# A nanobody against Prochlorococcus marinus acyl carrier protein

The binder covers a largely helical face of the acyl carrier protein from Prochlorococcus marinus, where acidic and amide side chains surround a hydrophobic patch and a stretch of accessible backbone. Nothing here is measured: all structures and binding effects are computational predictions.

Target sequence: MSQDATLEKVRSIVSEQLSVDAGEVKLESNFQNDLGADSLDTVELVMALEEAFDIEIPDEAAEGIATVGDAVKYIEDKQG

Starting nanobody (VHH): EVQLLESGGGEVQPGGSLRLSCAASGFTFSKYTMSWYRQAPGKQREWVSTIGAYGGTAYAESVKGRFTISRDNAKNTLYLQMSSLRAEDTAVYYCAKINGFLGATGEEDVDYWGQGTLVTVKP

Structure prediction before any mutation:
């Protein structure tokens, strides 16, 4: 899946899960500070991303992801 | 044992610059999100900046364009380059190892805190 396609799919999932406009979801966005996620939202978002991309995101990996861009890079690495 | 040891604080004139360092040990530094927080006298501790394992960076609005977070994984060291310093930046600055998901910025998601280093911007 191309980087653009991965980002658009991540945007859609984040927009739906956090009830934010897709246009607000940028590579440099932090999920809590910029997009309003609380601690429960971040757990649910990790699960939604795993399901949507058919990948595993172990706790250690999720703890290393800080921005939307980090998530896109992680997903692409796991799908390549 | 996890240890986080900040250095580089001091007194500086308005408009000046400082670079803070945080030497990390006791864990695999390169795999974790790291953050800087600060606490001004009489105020709540606030998030300043975060850097992820994959290099993504995020900043509190009050410091965007003036502060740059970075890391050197070979040296297990986290940095905060501060420029255009203002009196409002006077605070104790803390290095933090994060165990929350997806760049968590709440204090409840901080696994370990450093001892802090004082930055004073003289009026």
């Amino acid at each position: 899946m191309s980087q653009d396609a991965t980002l658009e799919k991540v945007r859609s999932i984040v927009s739906e899960q956090l009830s934010v406009d897709a246009g607000e979801v940028k590579l440099e966005s932090n999920f809590q500070n910029d997009l309003g996620a609380d601690s429960l939202d971040t757990v649910e978002l990790v699960m939604a991303l795993e399901e949507a991309f058919d990948i595993e995101i172990p706790d250690e990996a999720a703890e290393g992801i800080a921005t939307v861009g980090d998530a896109v890079k992680y997903i692409e690495d796991k799908q390549g | 044992e996890v240890q986080l040891l900040e250095s580089g604080g001091g007194e500086v004139q308005p408009g000046g610059s400082l670079r803070l360092s945080c030497a990390a040990s006791g864990f695999t530094f390169s795999k974790y999100t790291m953050s800087w927080y600060r606490q001004a006298p009489g105020k709540q501790r606030e998030w300043v900046s975060t850097i992820g394992a994959y290099g993504g960076t995020a900043y509190a609005e009050s410091v965007k364009g003036r502060f740059t977070i970075s890391r050197d994984n070979a040296k297990n060291t986290l940095y905060l380059q501060m420029s255009s310093l203002r009196a409002e930046d006077t605070a104790v600055y803390y290095c933090a190892k994060i165990n929350g998901f997806l760049g968590a910025t709440g204090e409840e998601d901080v696994d370990y805190w450093g001892q802090g280093t004082l930055v004073t911007v003289k009026p």

Numbering runs sequentially along each chain and follows no antibody scheme. In the starting model, Leu102 of the binder's CDR3 loop sits among target Phe31, Thr42, Leu45, Val46 and Ile65. CDR1 lies by target Glu60, Glu63 and Gly64, and CDR2 reaches target Asp70. Each mutant is made from the best design so far, the incumbent, and compared with it.

## CDR1 and CDR3 at the polar rim

Lys31Ser+Thr105Ile alters a CDR1 lysine that forms a salt bridge with target Glu60 and a CDR3 threonine whose backbone hydrogen-bonds to target Gln32. The predicted effect on binding is essentially none, and the starting design stays. Ser31 only grazes the target, while Ile105 keeps the backbone bond and meets target Asn33. Binder Tyr54 loses contact with target Ile65. The changes may each be neutral or may offset one another.

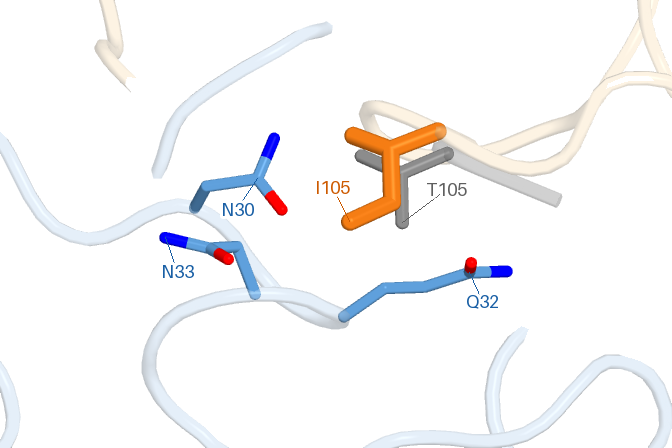
Thr105Ile near target Asn30, Gln32 and Asn33, with the old side chain gray, the new one orange and target residues blue. Throughout, dashed lines are the polar contacts of just the one model drawn; some don't hold up in repeat predictions, and the text doesn't count them.

## CDR3 beside target Val43 and Asp59

Phe101Met replaces a ring that rests against target Val43, Asp59, Ala62 and Glu63. Against the incumbent, it likely ties on predicted binding and is not kept. Methionine retains the Asp59 and Ala62 contacts, and its backbone takes over the bond to target Gln32 from binder Thr105. Small gains elsewhere may make up for the lost ring.

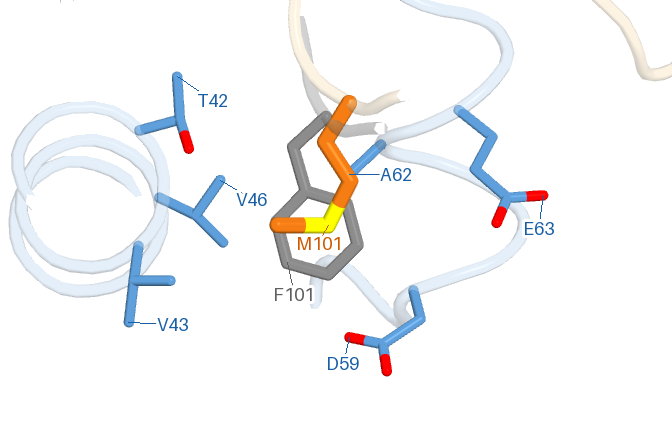
Phe101Met with target Val43, Asp59, Ala62 and Glu63.

Phe101Tyr adds a hydroxyl to the same ring. Carrying it, the binder is expected to attach slightly more firmly, and this mutant becomes the incumbent. Tyrosine keeps the ring's contacts and adds a hydrogen bond to target Asp59. It probably suits this spot because nonpolar surface lies right beside a carboxylate.

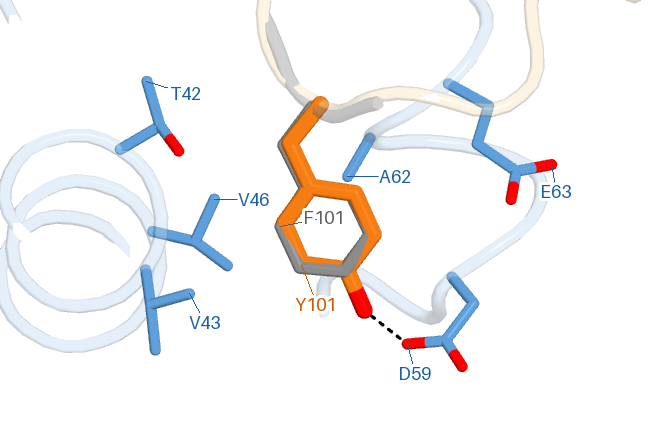
Phe101Tyr with target Val43, Asp59, Ala62 and Glu63.

## CDR2 and CDR3 near target Asp70 and Glu63

Tyr54Val shortens a CDR2 residue that lies along target Asp70, Lys73 and Tyr74 and bonds to Asp70 through its backbone. The change yields a binder computed to be equivalent to the incumbent, and it is set aside. Valine touches only Asp70, and the backbone bonds from binder positions 54 and 55 disappear. New contacts, such as binder Tyr101 with target Thr42, may compensate.

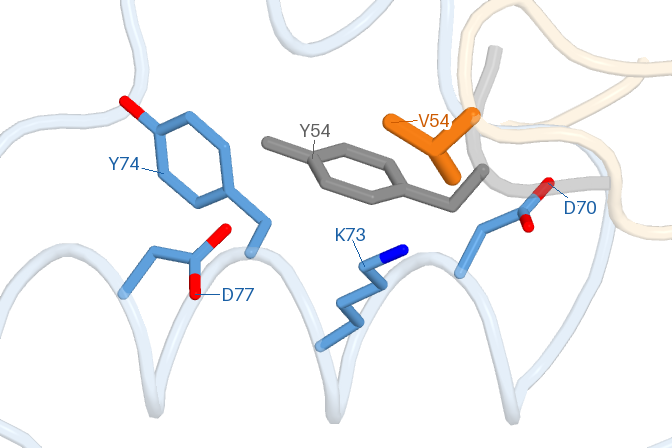
Tyr54Val with target Asp70, Lys73, Tyr74 and Asp77.

Asn99Asp puts a negative charge on a CDR3 residue that only brushes target Glu63. The mutant is a comparable hit in the predictions, so Asn99 stays. Aspartate is just as marginal a contact, which may be why the like charges carry no evident cost.

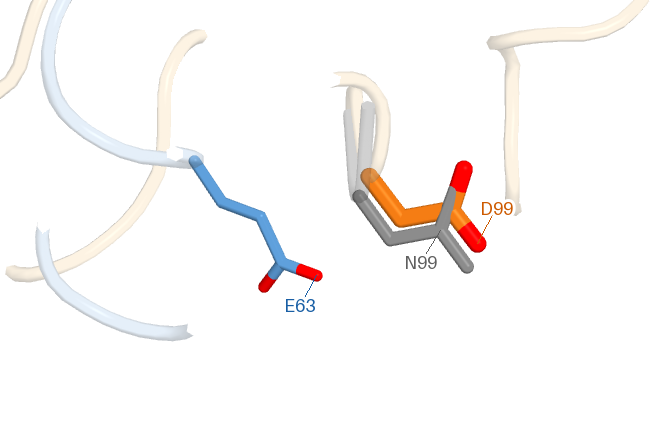
Asn99Asp with target Glu63.

Tyr54Ile places a branched aliphatic side chain where the ring meets target Asp70, Lys73 and Tyr74. Predicted binding shows no real shift, and the incumbent stands. Isoleucine reaches Asp70 and Lys73 but, like valine, gives up the backbone bonds from positions 54 and 55. Elsewhere, binder Glu108 gains a hydrogen bond to target Ser39. Both substitutions suggest that the ring is dispensable.

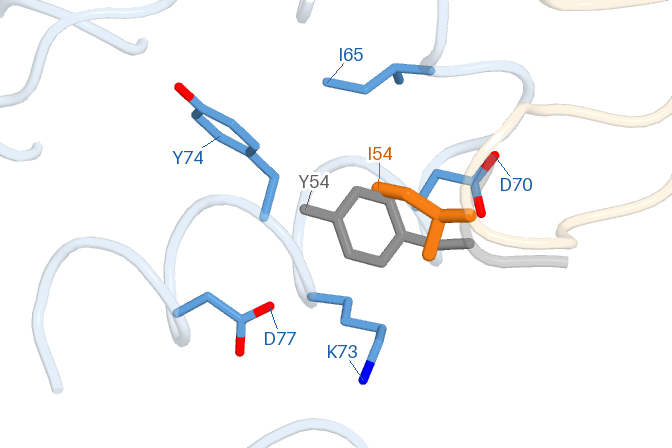
Tyr54Ile with target Ile65, Asp70, Lys73, Tyr74 and Asp77.

## CDR1 and CDR3 near target Glu60 and Gln32

Tyr32Ser removes a CDR1 ring that leans on target Glu60. Against the incumbent, it likely wins on predicted binding, and it is carried forward with Phe101Tyr. Ser32 makes no consistent contact with the target, so the contacts do not explain the gain. Possibly a bulky ring crowds the glutamate or hinders the neighboring loops.

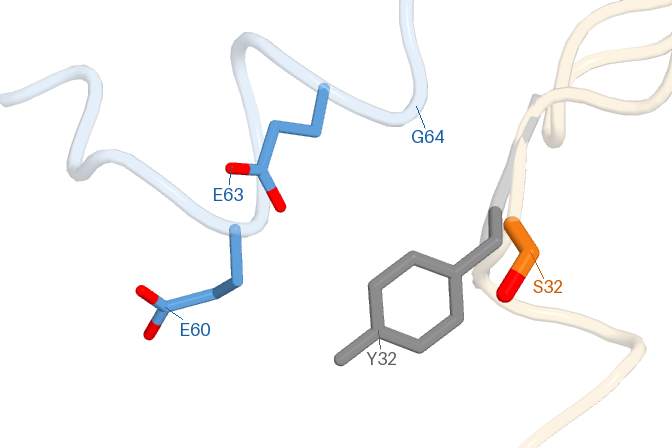
Tyr32Ser with target Glu60, Glu63 and Gly64.

Thr105Ile, now alone, replaces the threonine whose backbone bonds to target Gln32. With it, the binder is predicted to attach far less firmly, and the change is dropped. The model cannot place this binder reliably, so no new contacts can be read. The same change is tolerated in the earlier mutant with Ser31, Tyr32 and Phe101, which suggests that its effect depends on the surrounding sequence.

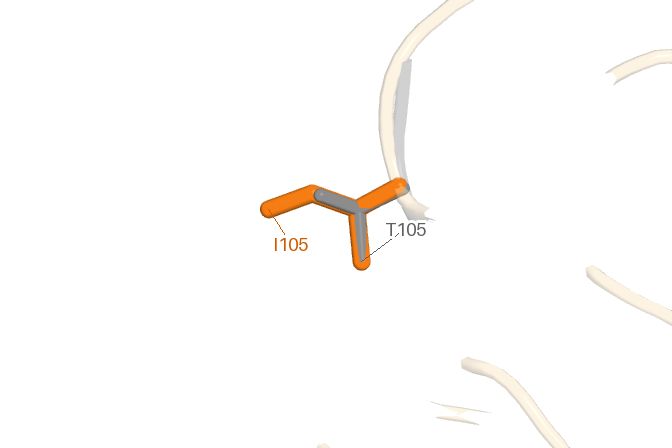
Thr105Ile, with the old binder laid onto the new pose and no target residue near enough to draw.

Asn99Gly+Ala104Gly strips two CDR3 side chains that lightly touch target Glu63 and Gln32, respectively. The pair yields a slightly tighter binder in the model, and both changes join the incumbent. The glycines remain peripheral, while binder Lys31 regains a salt bridge with target Glu60. Extra backbone freedom may help the loop settle, but neither change can be credited alone.

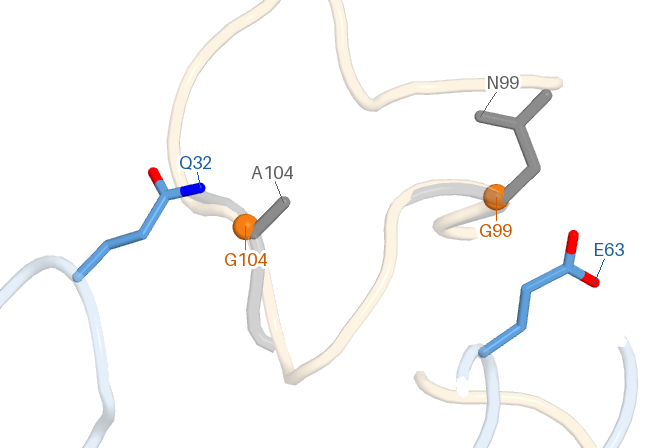
Asn99Gly+Ala104Gly with target Gln32 and Glu63.

Lys31Ser, by itself, removes the lysine that lies against target Glu60 and forms that salt bridge. The mutant is predicted to be a hit comparable to the incumbent, and Lys31 remains. Serine hydrogen-bonds to Glu60 instead, so a neutral polar partner appears to serve as well as a charged one.

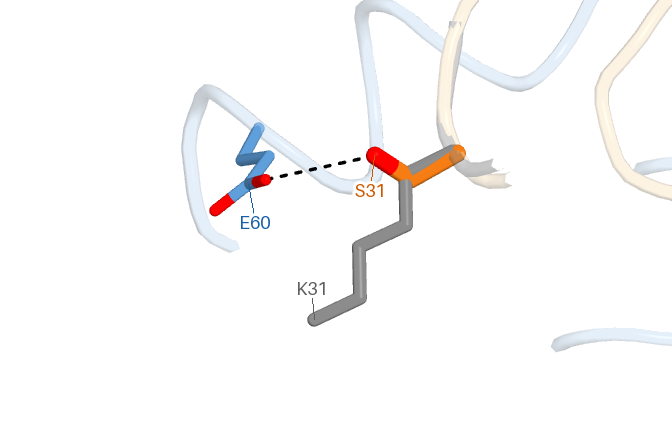
Lys31Ser with target Glu60.

## CDR2 and CDR3 around target Asn30 and Gln32

Thr50Phe enlarges a CDR2 residue that just reaches target Ala66. The computed effect is a decrease in binding, and Thr50 is retained. The ring contacts target Asn30 and Ala66, but binder Gly103 loses its backbone bond to Asn30, binder Trp47 leaves target Asn33, and the Lys31 salt bridge breaks. Despite new polar contacts elsewhere, the bulk seems to displace more useful interactions than it creates.

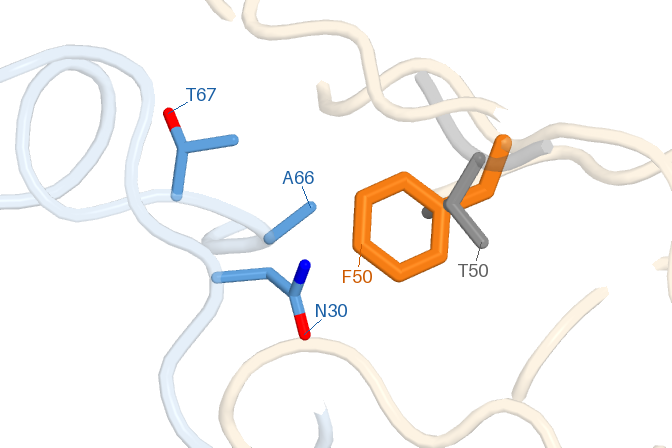
Thr50Phe with target Asn30, Ala66 and Thr67.

Asp109Asn neutralizes a CDR3 residue in glancing contact with target Gln32. Against the incumbent, it likely loses on predicted binding and is not adopted. Asparagine is equally peripheral. Binder Tyr54 and Tyr59 gain hydrogen bonds, but binder Asp111 now sits close to target Glu63. That repulsion may contribute, although the link is indirect.

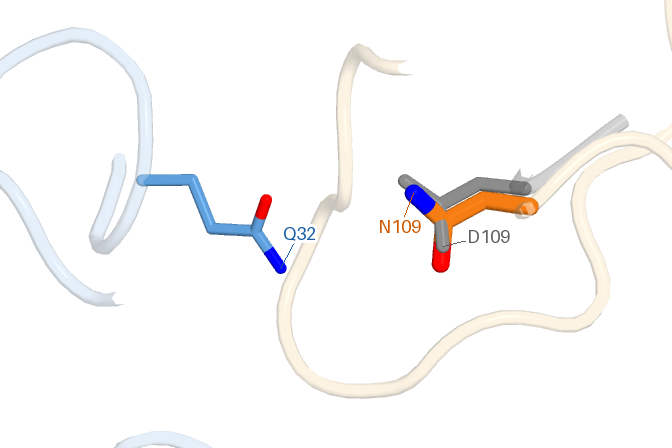
Asp109Asn with target Gln32.

Ala58Ser adds a hydroxyl to a CDR2 methyl group resting on target Asn30. Carrying it, the binder is expected to hold less firmly, so alanine stays. Serine only skims target Glu28, Asn30 and Thr67. Amid other shifts, binder Thr33 and Leu102 lose their bonds to the backbone of target Gly64 and Ile65, respectively. The polar group may spoil a close fit and unsettle the center of the interface.

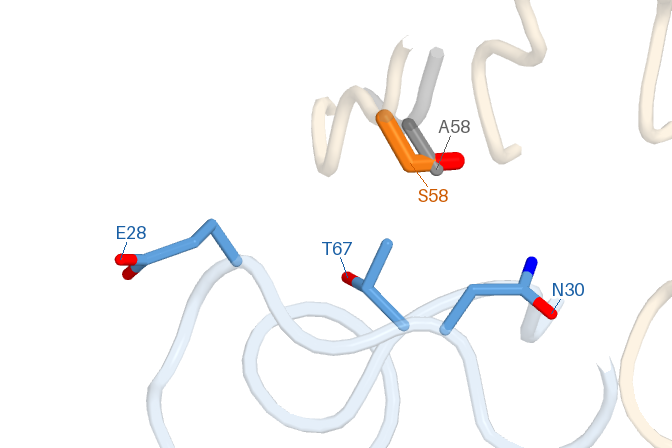
Ala58Ser with target Glu28, Asn30 and Thr67.

## The CDR2 turn

Gly56His adds a side chain where the binder's backbone hydrogen-bonds to target Asp70. The change yields a far looser binder in the prediction and is discarded. No trustworthy arrangement of the complex emerges. The turn may need glycine's small size or its unusual backbone angles.

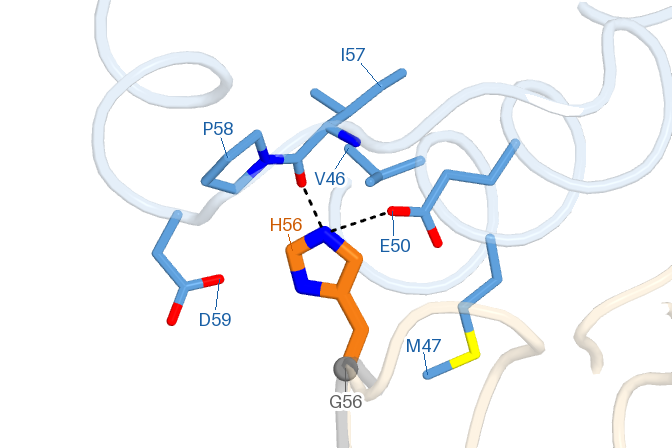
Gly56His, with the old binder laid onto the new pose, near target Val46, Met47, Glu50 and Asp59.

Gly52Ile puts a branched side chain on a residue that faintly contacts target Gly64, Ala66 and Asp70. This mutant is a far weaker predicted hit than the incumbent, and Gly52 stays. Its placement is too uncertain to interpret, but there is plausibly no room for isoleucine where CDR2 approaches the target's backbone.

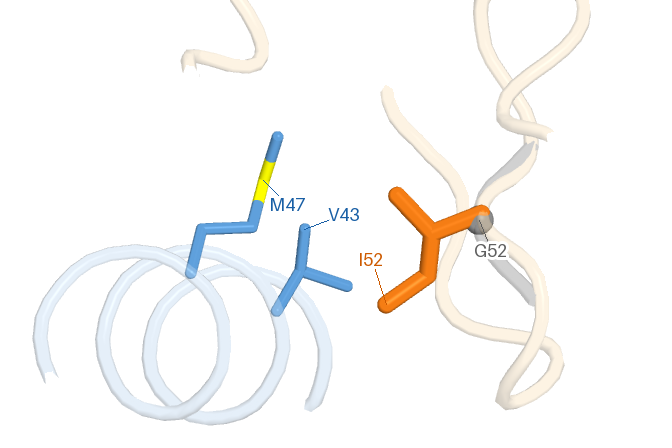
Gly52Ile, with the old binder laid onto the new pose, near target Val43 and Met47.

## The whole interface

The best design carries Tyr32Ser+Asn99Gly+Phe101Tyr+Ala104Gly. Its predicted binding is far better than that of the start, and its interface is modelled with moderate confidence.

Final sequence: EVQLLESGGGEVQPGGSLRLSCAASGFTFSKSTMSWYRQAPGKQREWVSTIGAYGGTAYAESVKGRFTISRDNAKNTLYLQMSSLRAEDTAVYYCAKIGGYLGGTGEEDVDYWGQGTLVTVKP

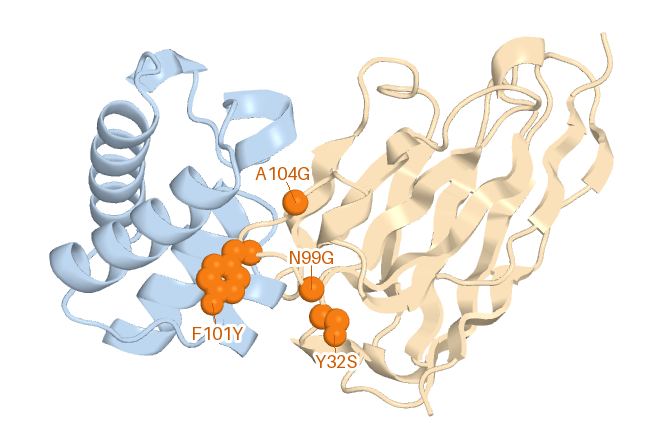
The final complex, with the target pale blue, the binder pale orange and side chains that differ from the start as orange spheres.

The predictions favor a binder that combines a hydrophobic anchor with backbone hydrogen bonds. Binder Leu102 fills the nonpolar patch and, with Thr33, Ala53 and Gly103, bonds to the target's backbone from Ala62 to Ile65, although no mutant tests these four positions. Beside the anchor, position 101 does best with tyrosine, whose hydroxyl reaches target Asp59.

Elsewhere on the binder, the predictions favor small residues: serine at 32, glycines at 99 and 104 as a pair, alanine at 58, and glycines at 52 and 56 near target Asp70. Position 31 accepts lysine or serine, and position 54 accepts tyrosine, valine or isoleucine. The changes to avoid are bulk at 50, 52 or 56, a hydroxyl at 58, asparagine in place of Asp109, and isoleucine at 105, whose effect appears to depend on context.